# Mutating a nanobody against shikimate dehydrogenase

Our target was shikimate dehydrogenase (NADP(+)).

The target sequence: MDKYGLIGYPLGHSFSIGYFNEKFENEHINAQYINFEIPSIEDFKEVVDANPQLRGLNVTIPYKEQVIPYLDSLSPEAKAIGAVNVIRVTHKGNKTILKGFNSDVIGFTRSIEPLLERHHKKALILGTGGASKAINYGLKSLGLETKFVSRTKRADALTYEEITPEIIHEYNVIINCTPLGMYPNTDVCPTLPYEAMDSHTLLYDLLYNPDETLFMAKGREQGAVVKNGLEMLLLQAFASWEFWEGDEQR

The starting nanobody, numbered sequentially along its chain: EVQLLESGGGEVQPGGSLRLSCAASGFTLEYSILSWYRQAPGKQREWVSTIFPGDITSYAESVKGRFTISRDNAKNTLYLQMSSLRAEDTAVYYCAKHNGFSPFRFGLFQADYWGQGTLVTVKP

This is the structural model for those sequences.
Amino acid sequence: MDKYGLIGYPLGHSFSIGYFNEKFENEHINAQYINFEIPSIEDFKEVVDANPQLRGLNVTIPYKEQVIPYLDSLSPEAKAIGAVNVIRVTHKGNKTILKGFNSDVIGFTRSIEPLLERHHKKALILGTGGASKAINYGLKSLGLETKFVSRTKRADALTYEEITPEIIHEYNVIINCTPLGMYPNTDVCPTLPYEAMDSHTLLYDLLYNPDETLFMAKGREQGAVVKNGLEMLLLQAFASWEFWEGDEQR
Amino acid sequence: EVQLLESGGGEVQPGGSLRLSCAASGFTLEYSILSWYRQAPGKQREWVSTIFPGDITSYAESVKGRFTISRDNAKNTLYLQMSSLRAEDTAVYYCAKHNGFSPFRFGLFQADYWGQGTLVTVKP
Repeated sequence: MDKYGLIGYPLGHSFSIGYFNEKFENEHINAQYINFEIPSIEDFKEVVDANPQLRGLNVTIPYKEQVIPYLDSLSPEAKAIGAVNVIRVTHKGNKTILKGFNSDVIGFTRSIEPLLERHHKKALILGTGGASKAINYGLKSLGLETKFVSRTKRADALTYEEITPEIIHEYNVIINCTPLGMYPNTDVCPTLPYEAMDSHTLLYDLLYNPDETLFMAKGREQGAVVKNGLEMLLLQAFASWEFWEGDEQR
Repeated sequence: EVQLLESGGGEVQPGGSLRLSCAASGFTLEYSILSWYRQAPGKQREWVSTIFPGDITSYAESVKGRFTISRDNAKNTLYLQMSSLRAEDTAVYYCAKHNGFSPFRFGLFQADYWGQGTLVTVKP
């Protein structure tokens, strides 16, 4: 029986456990997907060593960057991003080979690309945390210029106070990578000049609970096209499976 | 064997509420992707709502804020709580199970198992 799993801490119920185990049952795949809740990244090697049937892993908070030194190689995208959420495990003789990938960037780019119009040239990325790295890479790969926005002054980012109506018109793709508006605190959103938005504005919220965040609602009131992160979540899971299956189907 | 049985349909006044149930068997409801669809007379079947593992939910624009999808894993039952009902909500409502997710768009006509449906009529 092949084994897959999620590395992170803490872990609870996850979309991935339900999704992959139901896939395995429905498609008659002799595999299971489990949580590998490890309180420290140093426990990662034991997960690999103790599980000779391991074929693949997802990686979540806080280990997407910390796991990289333990891997044999990275895809070009994962290397450029500096974060891994998918590990393909290959067994060749007595060797276990670990290759890292990033399916978050695939989920993001596939979900946003159909919404991009010719006038979408520049994007604001709200937040500078781990998720924003994949978003920045994805937007640049789609040909957009990017600018980070952070709560505090930084050389490579705007503050929220520096965002004017003119900037909103220029940077008319806006991606929320912050937890502002996530259930249960649904009555908050990033501070922006929402009244400057119009039908050329695309708002993308990485959050998916609630289905429509305050960020999205305020933009929609001004005629903006809005998108949440649910499709990104689903597509990254699909892409994870494709990475584990690669061209070596054993 | 996967089986889905809807109930709770009926006649209701505009602005009223109704709760649909879908009794499920032959699979673990907690880990499943489950949807409600509806088909009005003379129209194509349309997606209403989906619930995913981890209780992540999504809704069609026409029902947002009025309908709530939920499930009770102990009773193996999917629910659709409908409120602020309108004449255009009149339809046969179907629960459905997906064996996977289409990468193209969720909520499209890709369900693998269907119930028989339950009629909801909103009076004029």

Every structure and binding outcome here was computed, and none was measured in an experiment.

## 1. F52Y, P53T and S58L

The binder with F52Y, P53T and S58L was a weaker predicted hit than the starting design, our first template. In CDR2, Phe52 had rested on target Leu230 and Leu234, and Pro53 on target Phe15 and Gly18, while Ser58 only grazed the surface. The variant had no reliable pose. Adding hydroxyls to a nonpolar patch may have hurt, but we could not separate the mutations.

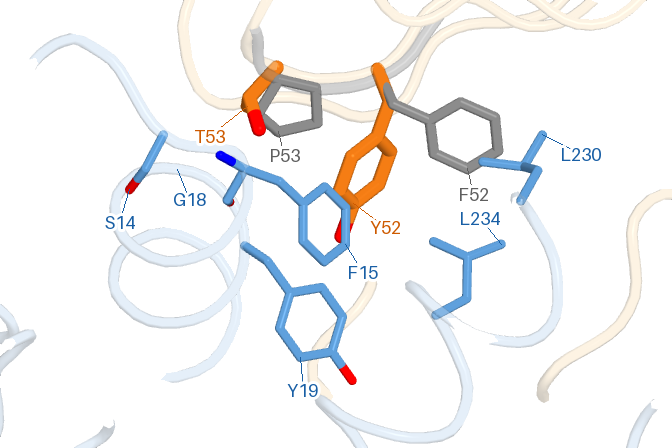
F52Y and P53T on the template's pose, with old side chains in gray, new ones in orange, and target residues, including Phe15, Gly18, Leu230 and Leu234, in blue. These views use one predicted model apiece and draw its polar contacts as dashes; the text follows the consensus of the predictions, so the two can differ.

## 2. F101L

After F101L, the binder was predicted to bind more loosely. Phe101, in CDR3, had lain against target Leu234, and with leucine there no convincing complex emerged. Leucine is also hydrophobic, so in this template the ring's size or shape may have mattered.

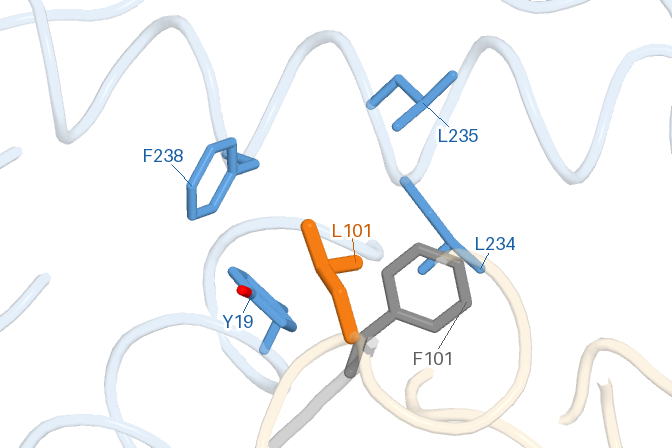
F101L beside target Tyr19, Leu234, Leu235 and Phe238.

## 3. S32D, I33E and F106M

Following S32D, I33E and F106M, the binder was expected to hold the target less tightly. In CDR1, Ser32 had hydrogen-bonded to target Glu22 and Ile33 had no steady partner, while Phe106 in CDR3 had met target Leu230 and Leu234. The new pose was uncertain, but two added carboxylates near that glutamate could well have repelled it.

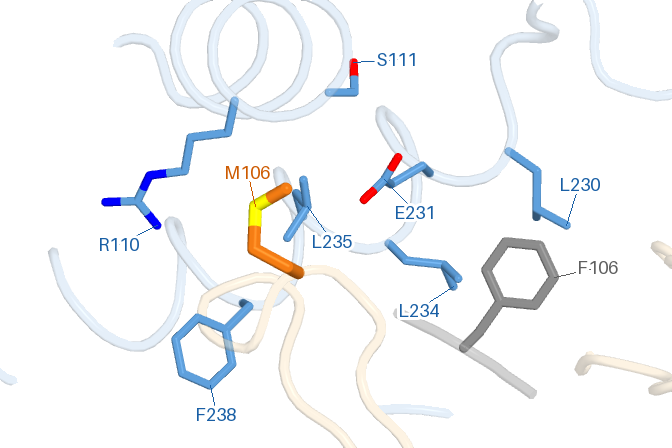
F106M on the template's pose, near target Leu230, Glu231 and Leu234.

## 4. T57D and N99Y

With T57D and N99Y, the modelled affinity seemed lower than the template's. Thr57 in CDR2 had brushed target Asp211, so aspartate risked bringing like charges together. Asn99 in CDR3 had hydrogen-bonded to target Asn26, an arrangement a bulky tyrosine might disturb. Without a dependable pose, both explanations remained guesses.

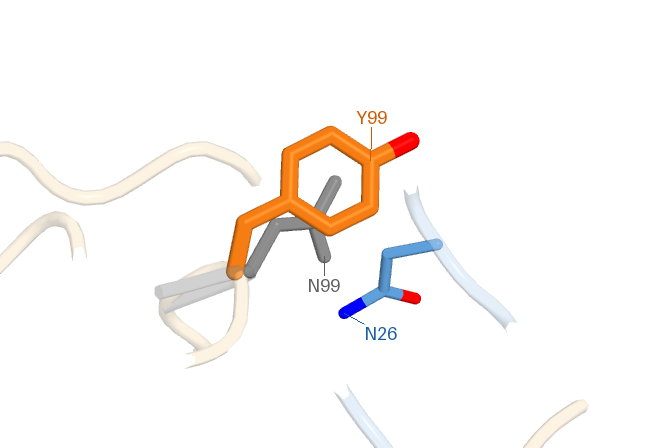
N99Y on the template's pose, beside target Asn26.

## 5. S32L, P53H and I56D

With S32L, P53H and I56D, the predicted affinity decreased, and we still kept the starting design. Leucine removed the hydroxyl that had bonded to target Glu22. Binder Pro53 and Ile56 had shared target Phe15, with the isoleucine also reaching target Tyr208. Polar replacements plausibly suited those rings poorly, though the variant could not be placed reliably.

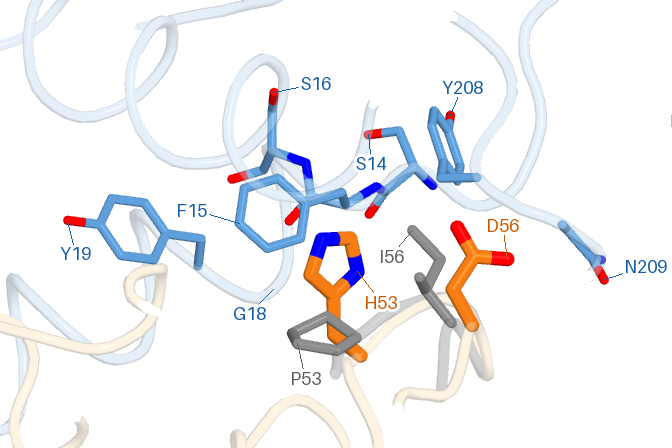
P53H and I56D on the template's pose, near target Phe15, Gly18 and Tyr208.

## 6. S32A

The binder with S32A was a stronger predicted hit and became the template. Notice that it gave up a hydrogen bond: Ala32 only skimmed target Glu22. Meanwhile its CDR1 neighbor, Tyr31, gained packing against target Asn21. An exposed hydrogen bond competes with water and can be worth little, so perhaps losing this one let the loop settle better.

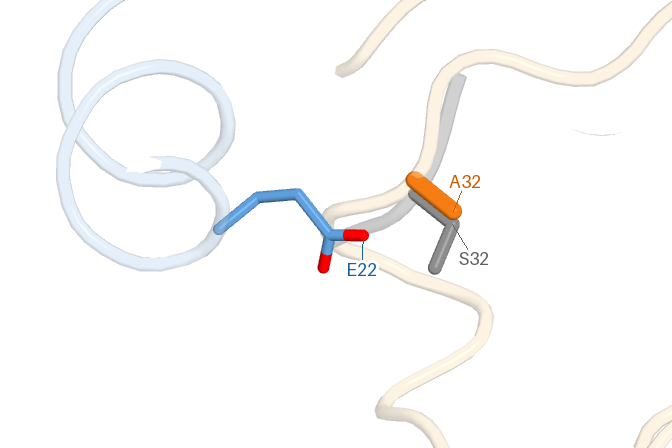
S32A beside target Glu22.

## 7. I33L and F106R

After I33L and F106R, binding was computed to be looser. In the new template, binder Ile33 had just grazed target Tyr19, and binder Phe106 no longer had a steady partner. Those contacts did not explain the loss, and the variant gave no trustworthy pose to inspect.

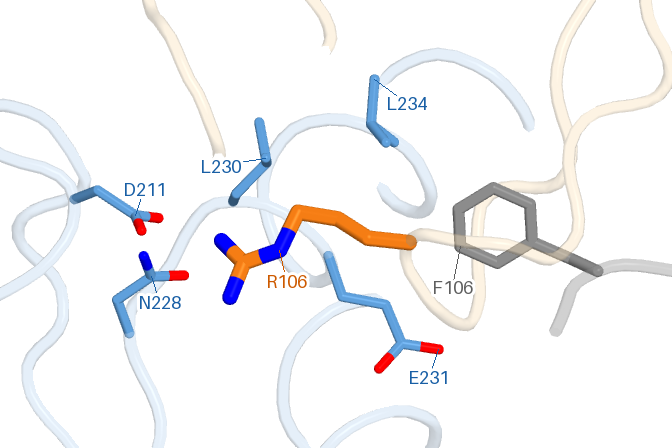
F106R on the template's pose, near target Leu230, Glu231 and Leu234.

## 8. Y31R, P103H and F106L

Following Y31R, P103H and F106L, the binder was predicted to bind more tightly, and all three were carried forward. Binder Tyr31 had leaned on target Ile17, Gly18 and Asn21. Arginine kept the last two and added salt bridges to target Glu22 and Glu25: its long stem could pack while its charged tip met the acidic helix.

In CDR3, position 103 still had no steady contact and Leu106 brushed target Leu230 and Leu234. Elsewhere, binder Phe52 lost a contact with target Phe15. Arginine was the likeliest source of the gain, but it was never tested alone.

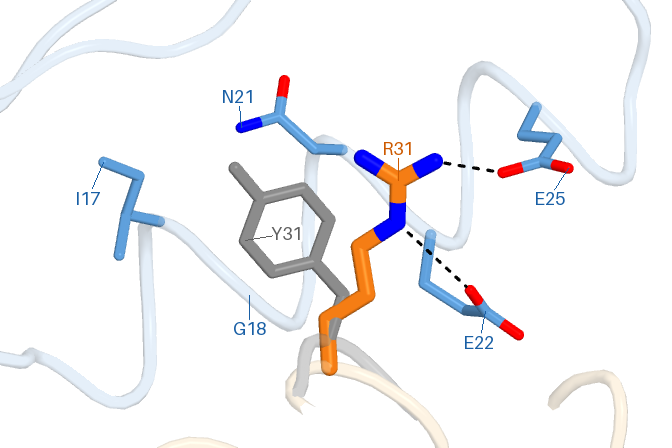
Y31R among target Ile17, Gly18, Asn21, Glu22 and Glu25.

## 9. N99A

The N99A variant's predicted affinity seemed about the same, so the template stayed. Alanine lost the packing against target Asn26 but kept the backbone hydrogen bond, while binder Phe101 traded target Leu234 for target Lys23. This suggested that the asparagine side chain was dispensable here.

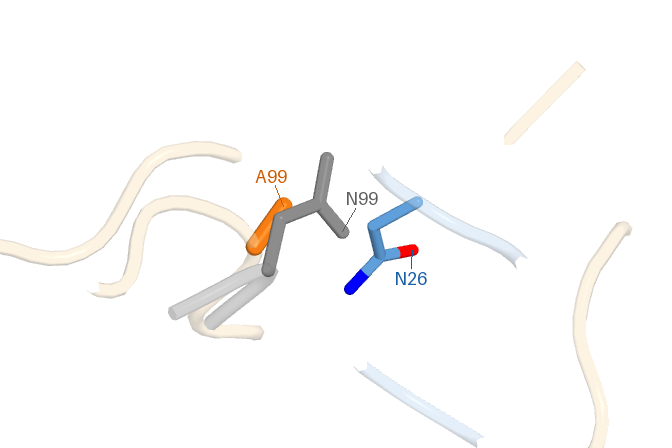
N99A beside target Asn26.

## 10. P53L

The P53L variant's computed affinity decreased sharply, and no credible pose remained. Binder Pro53 had fitted against target Phe15 and Gly18. A glycine lets a partner come very close to a helix, so leucine may have been too large. Losing proline's rigidity may also have unsettled CDR2.

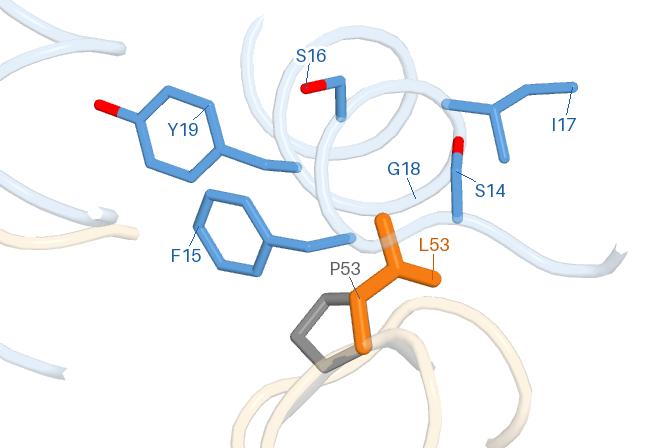
P53L on the template's pose, near target Phe15, Gly18 and Tyr19.

## 11. R31H, F52M, I56Y and F104W

The binder with R31H, F52M, I56Y and F104W was a far weaker predicted hit. Histidine, being mostly neutral, was unlikely to keep the salt bridges to target Glu22 and Glu25. The other mutations reshaped hydrophobic contacts: Phe52 had met target Leu230 and Leu234, Ile56 target Phe15 and Tyr208, and Phe104 target Leu235 and Phe238. With the pose unresolved, we could not single out a cause.

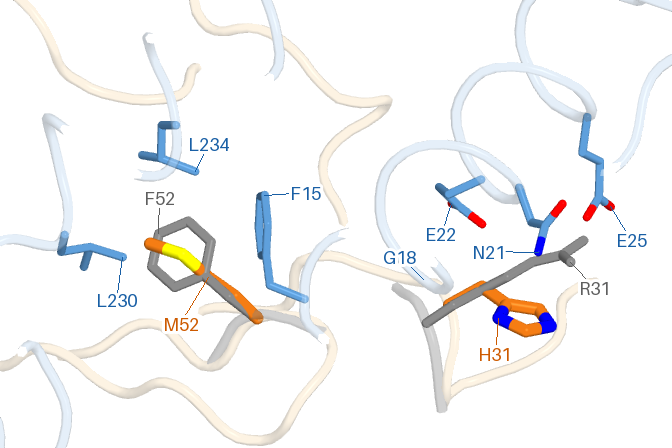
R31H and F52M on the template's pose, near target Glu22, Glu25, Leu230 and Leu234.

## 12. E30D, R31Y, P53A and F101N

After E30D, R31Y, P53A and F101N, the binder was expected to bind far more loosely. Its Glu30 had hardly touched target His13, but the other positions were well engaged. The variant gave up the charge facing target Glu22 and Glu25, the proline against target Phe15 and Gly18, and the ring against target Tyr19 and Leu234. Any of these could have contributed, and no reliable structure distinguished them.

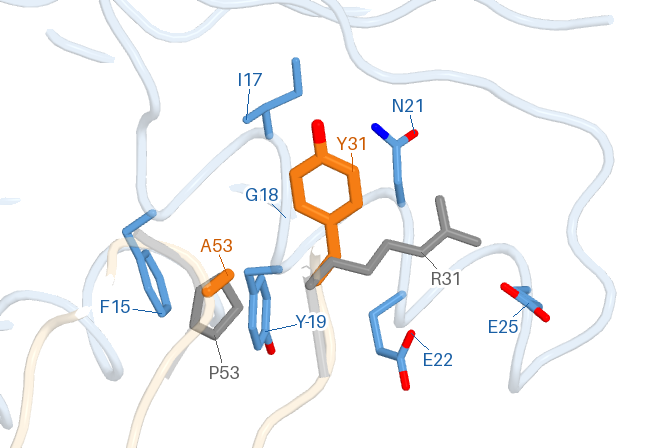
R31Y and P53A on the template's pose, near target Phe15, Gly18, Glu22 and Glu25.

## 13. Y59N, F101L, S102K and Q110E

Following Y59N, F101L, S102K and Q110E, modelled binding was tighter, and this variant became the template. In CDR2, Tyr59 had packed against target Asp211, whereas Asn59 made a backbone hydrogen bond to it. In CDR3, Leu101 kept target Leu234 but let go of target Tyr19, and positions 102 and 110 had no steady contact before or after.

Remember that F101L alone had hurt the starting design. Its effect may have depended on its surroundings, or the other mutations may have outweighed its cost.

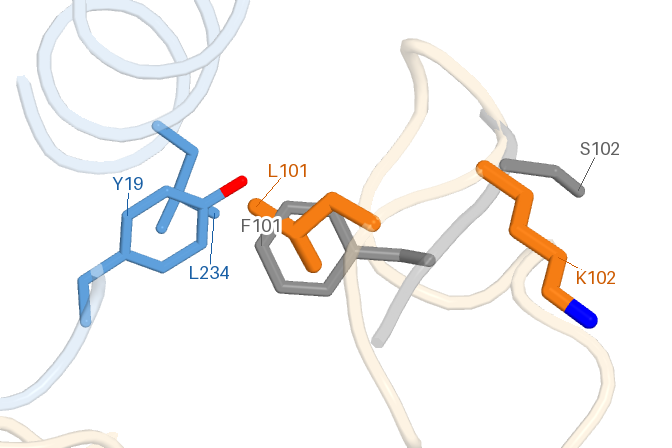
F101L and S102K, with target Tyr19 and Leu234.

## 14. L29F and F109N

With L29F and F109N, the predicted affinity seemed higher, and both joined the template. Neither position 29 in CDR1 nor 109 in CDR3 steadily touched the target, before or after, and binder Pro53 actually lost its packing against target Phe15. The contacts did not account for the gain, though an effect on loop shape was possible.

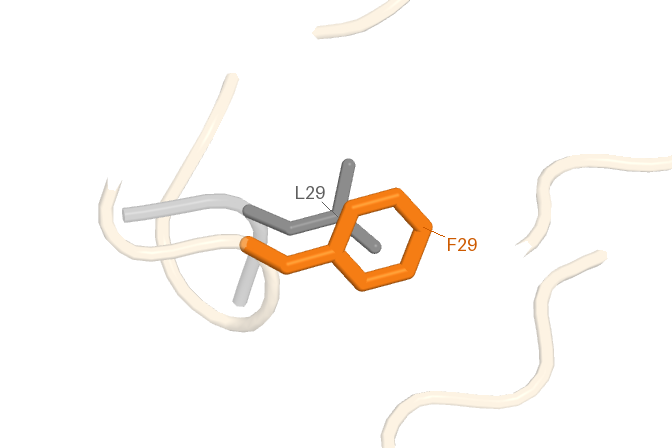
L29F, with no target residue close enough to be drawn.

## 15. K97Y and L101W

With K97Y and L101W, the computed affinity fell steeply. In CDR3, Lys97 had formed a salt bridge with target Glu22, and Leu101 had sat against target Leu234. Tyrosine removed the charge and tryptophan added considerable bulk. Either could explain why the variant found no convincing pose.

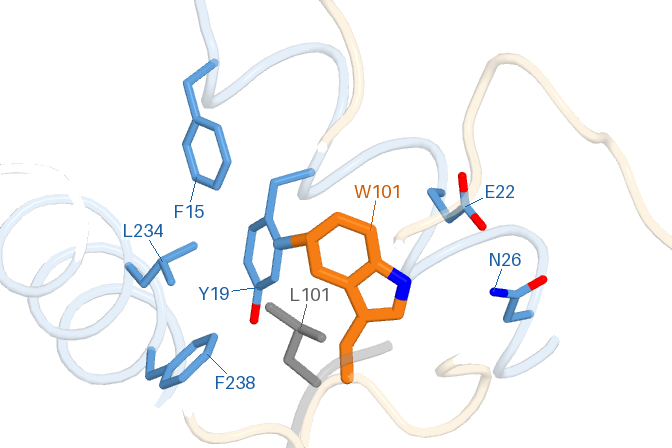
L101W near target Tyr19, Glu22, Leu234 and Phe238.

## 16. F52V, N99Q and F104I

The binder with F52V, N99Q and F104I was a much weaker predicted hit, and the template stayed. Its Val52 still met target Phe15 and Leu230 but no longer reached Leu234. Its Gln99 touched target Asn26 without the backbone hydrogen bond, and position 104 moved from target Glu231 and Leu235 to Tyr19 and Leu234.

The effects spread, too. Binder Arg31 lost its salt bridge to target Glu22, and binder Ile56 came off target Phe15. New contacts, from binder Pro53 to target Phe15 and from binder Ser58 and Asn59 to target Asp211, apparently did not compensate.

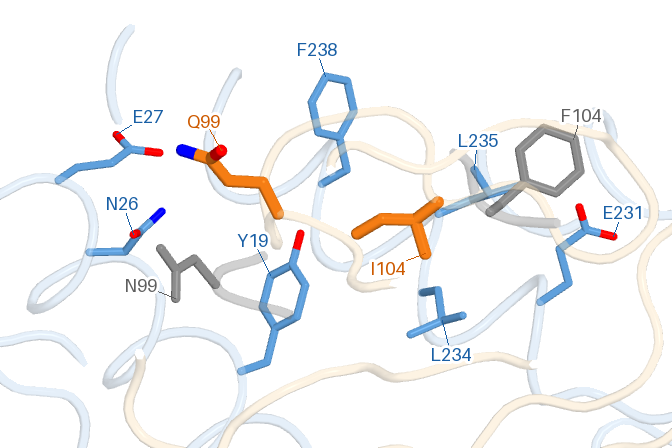
F104I and N99Q near target Tyr19, Asn26, Glu231, Leu234 and Leu235.

## What this target wanted from a binder

The best design was variant 14, predicted to bind far better than the start. It carried L29F, Y31R, S32A, Y59N, F101L, S102K, P103H, F106L, F109N and Q110E.

Its sequence: EVQLLESGGGEVQPGGSLRLSCAASGFTFERAILSWYRQAPGKQREWVSTIFPGDITSNAESVKGRFTISRDNAKNTLYLQMSSLRAEDTAVYYCAKHNGLKHFRLGLNEADYWGQGTLVTVKP

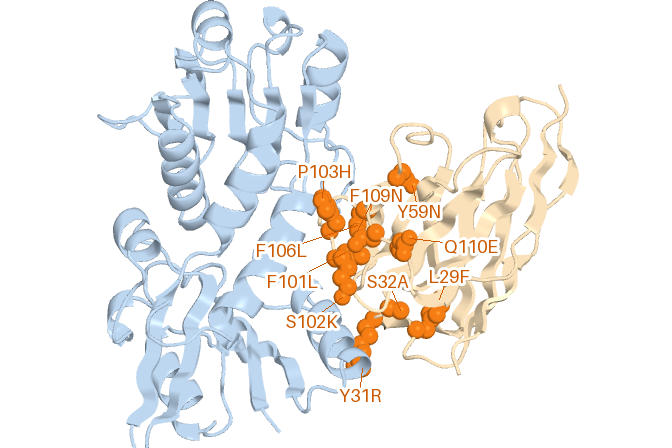
The whole final complex, with the target in pale blue, the binder in pale orange and side chains that differ from the start as orange spheres.

So what did the predictions favor? First, positive charge facing the acidic helix: binder Arg31 paired with target Glu22 and Glu25, and binder Lys97 with Glu22. At binder position 32, alanine did better than serine. The framework added salt bridges from Glu61 to target Arg220 and from Lys64 to target Asp211, though neither was tested.

Second, they favored well-fitted hydrophobic side chains. Binder Phe52 covered target Phe15, Leu230 and Leu234, the compact Pro53 sat on target Gly18, and Ile56 met target Phe15 and Tyr208. From CDR3, Leu101 reached target Leu234, and Phe104 reached target Glu231 and Leu235. At binder position 99, either asparagine or alanine preserved the backbone hydrogen bond to target Asn26.

Finally, the clearest thing to avoid was leucine at binder position 53, a large predicted loss on its own. The predictions also went against variants that put acids near target Glu22, removed the positive charges facing it, or made the binder's hydrophobic contacts polar, much bulkier or much smaller. Those mutations came in groups, so each individual lesson was less certain.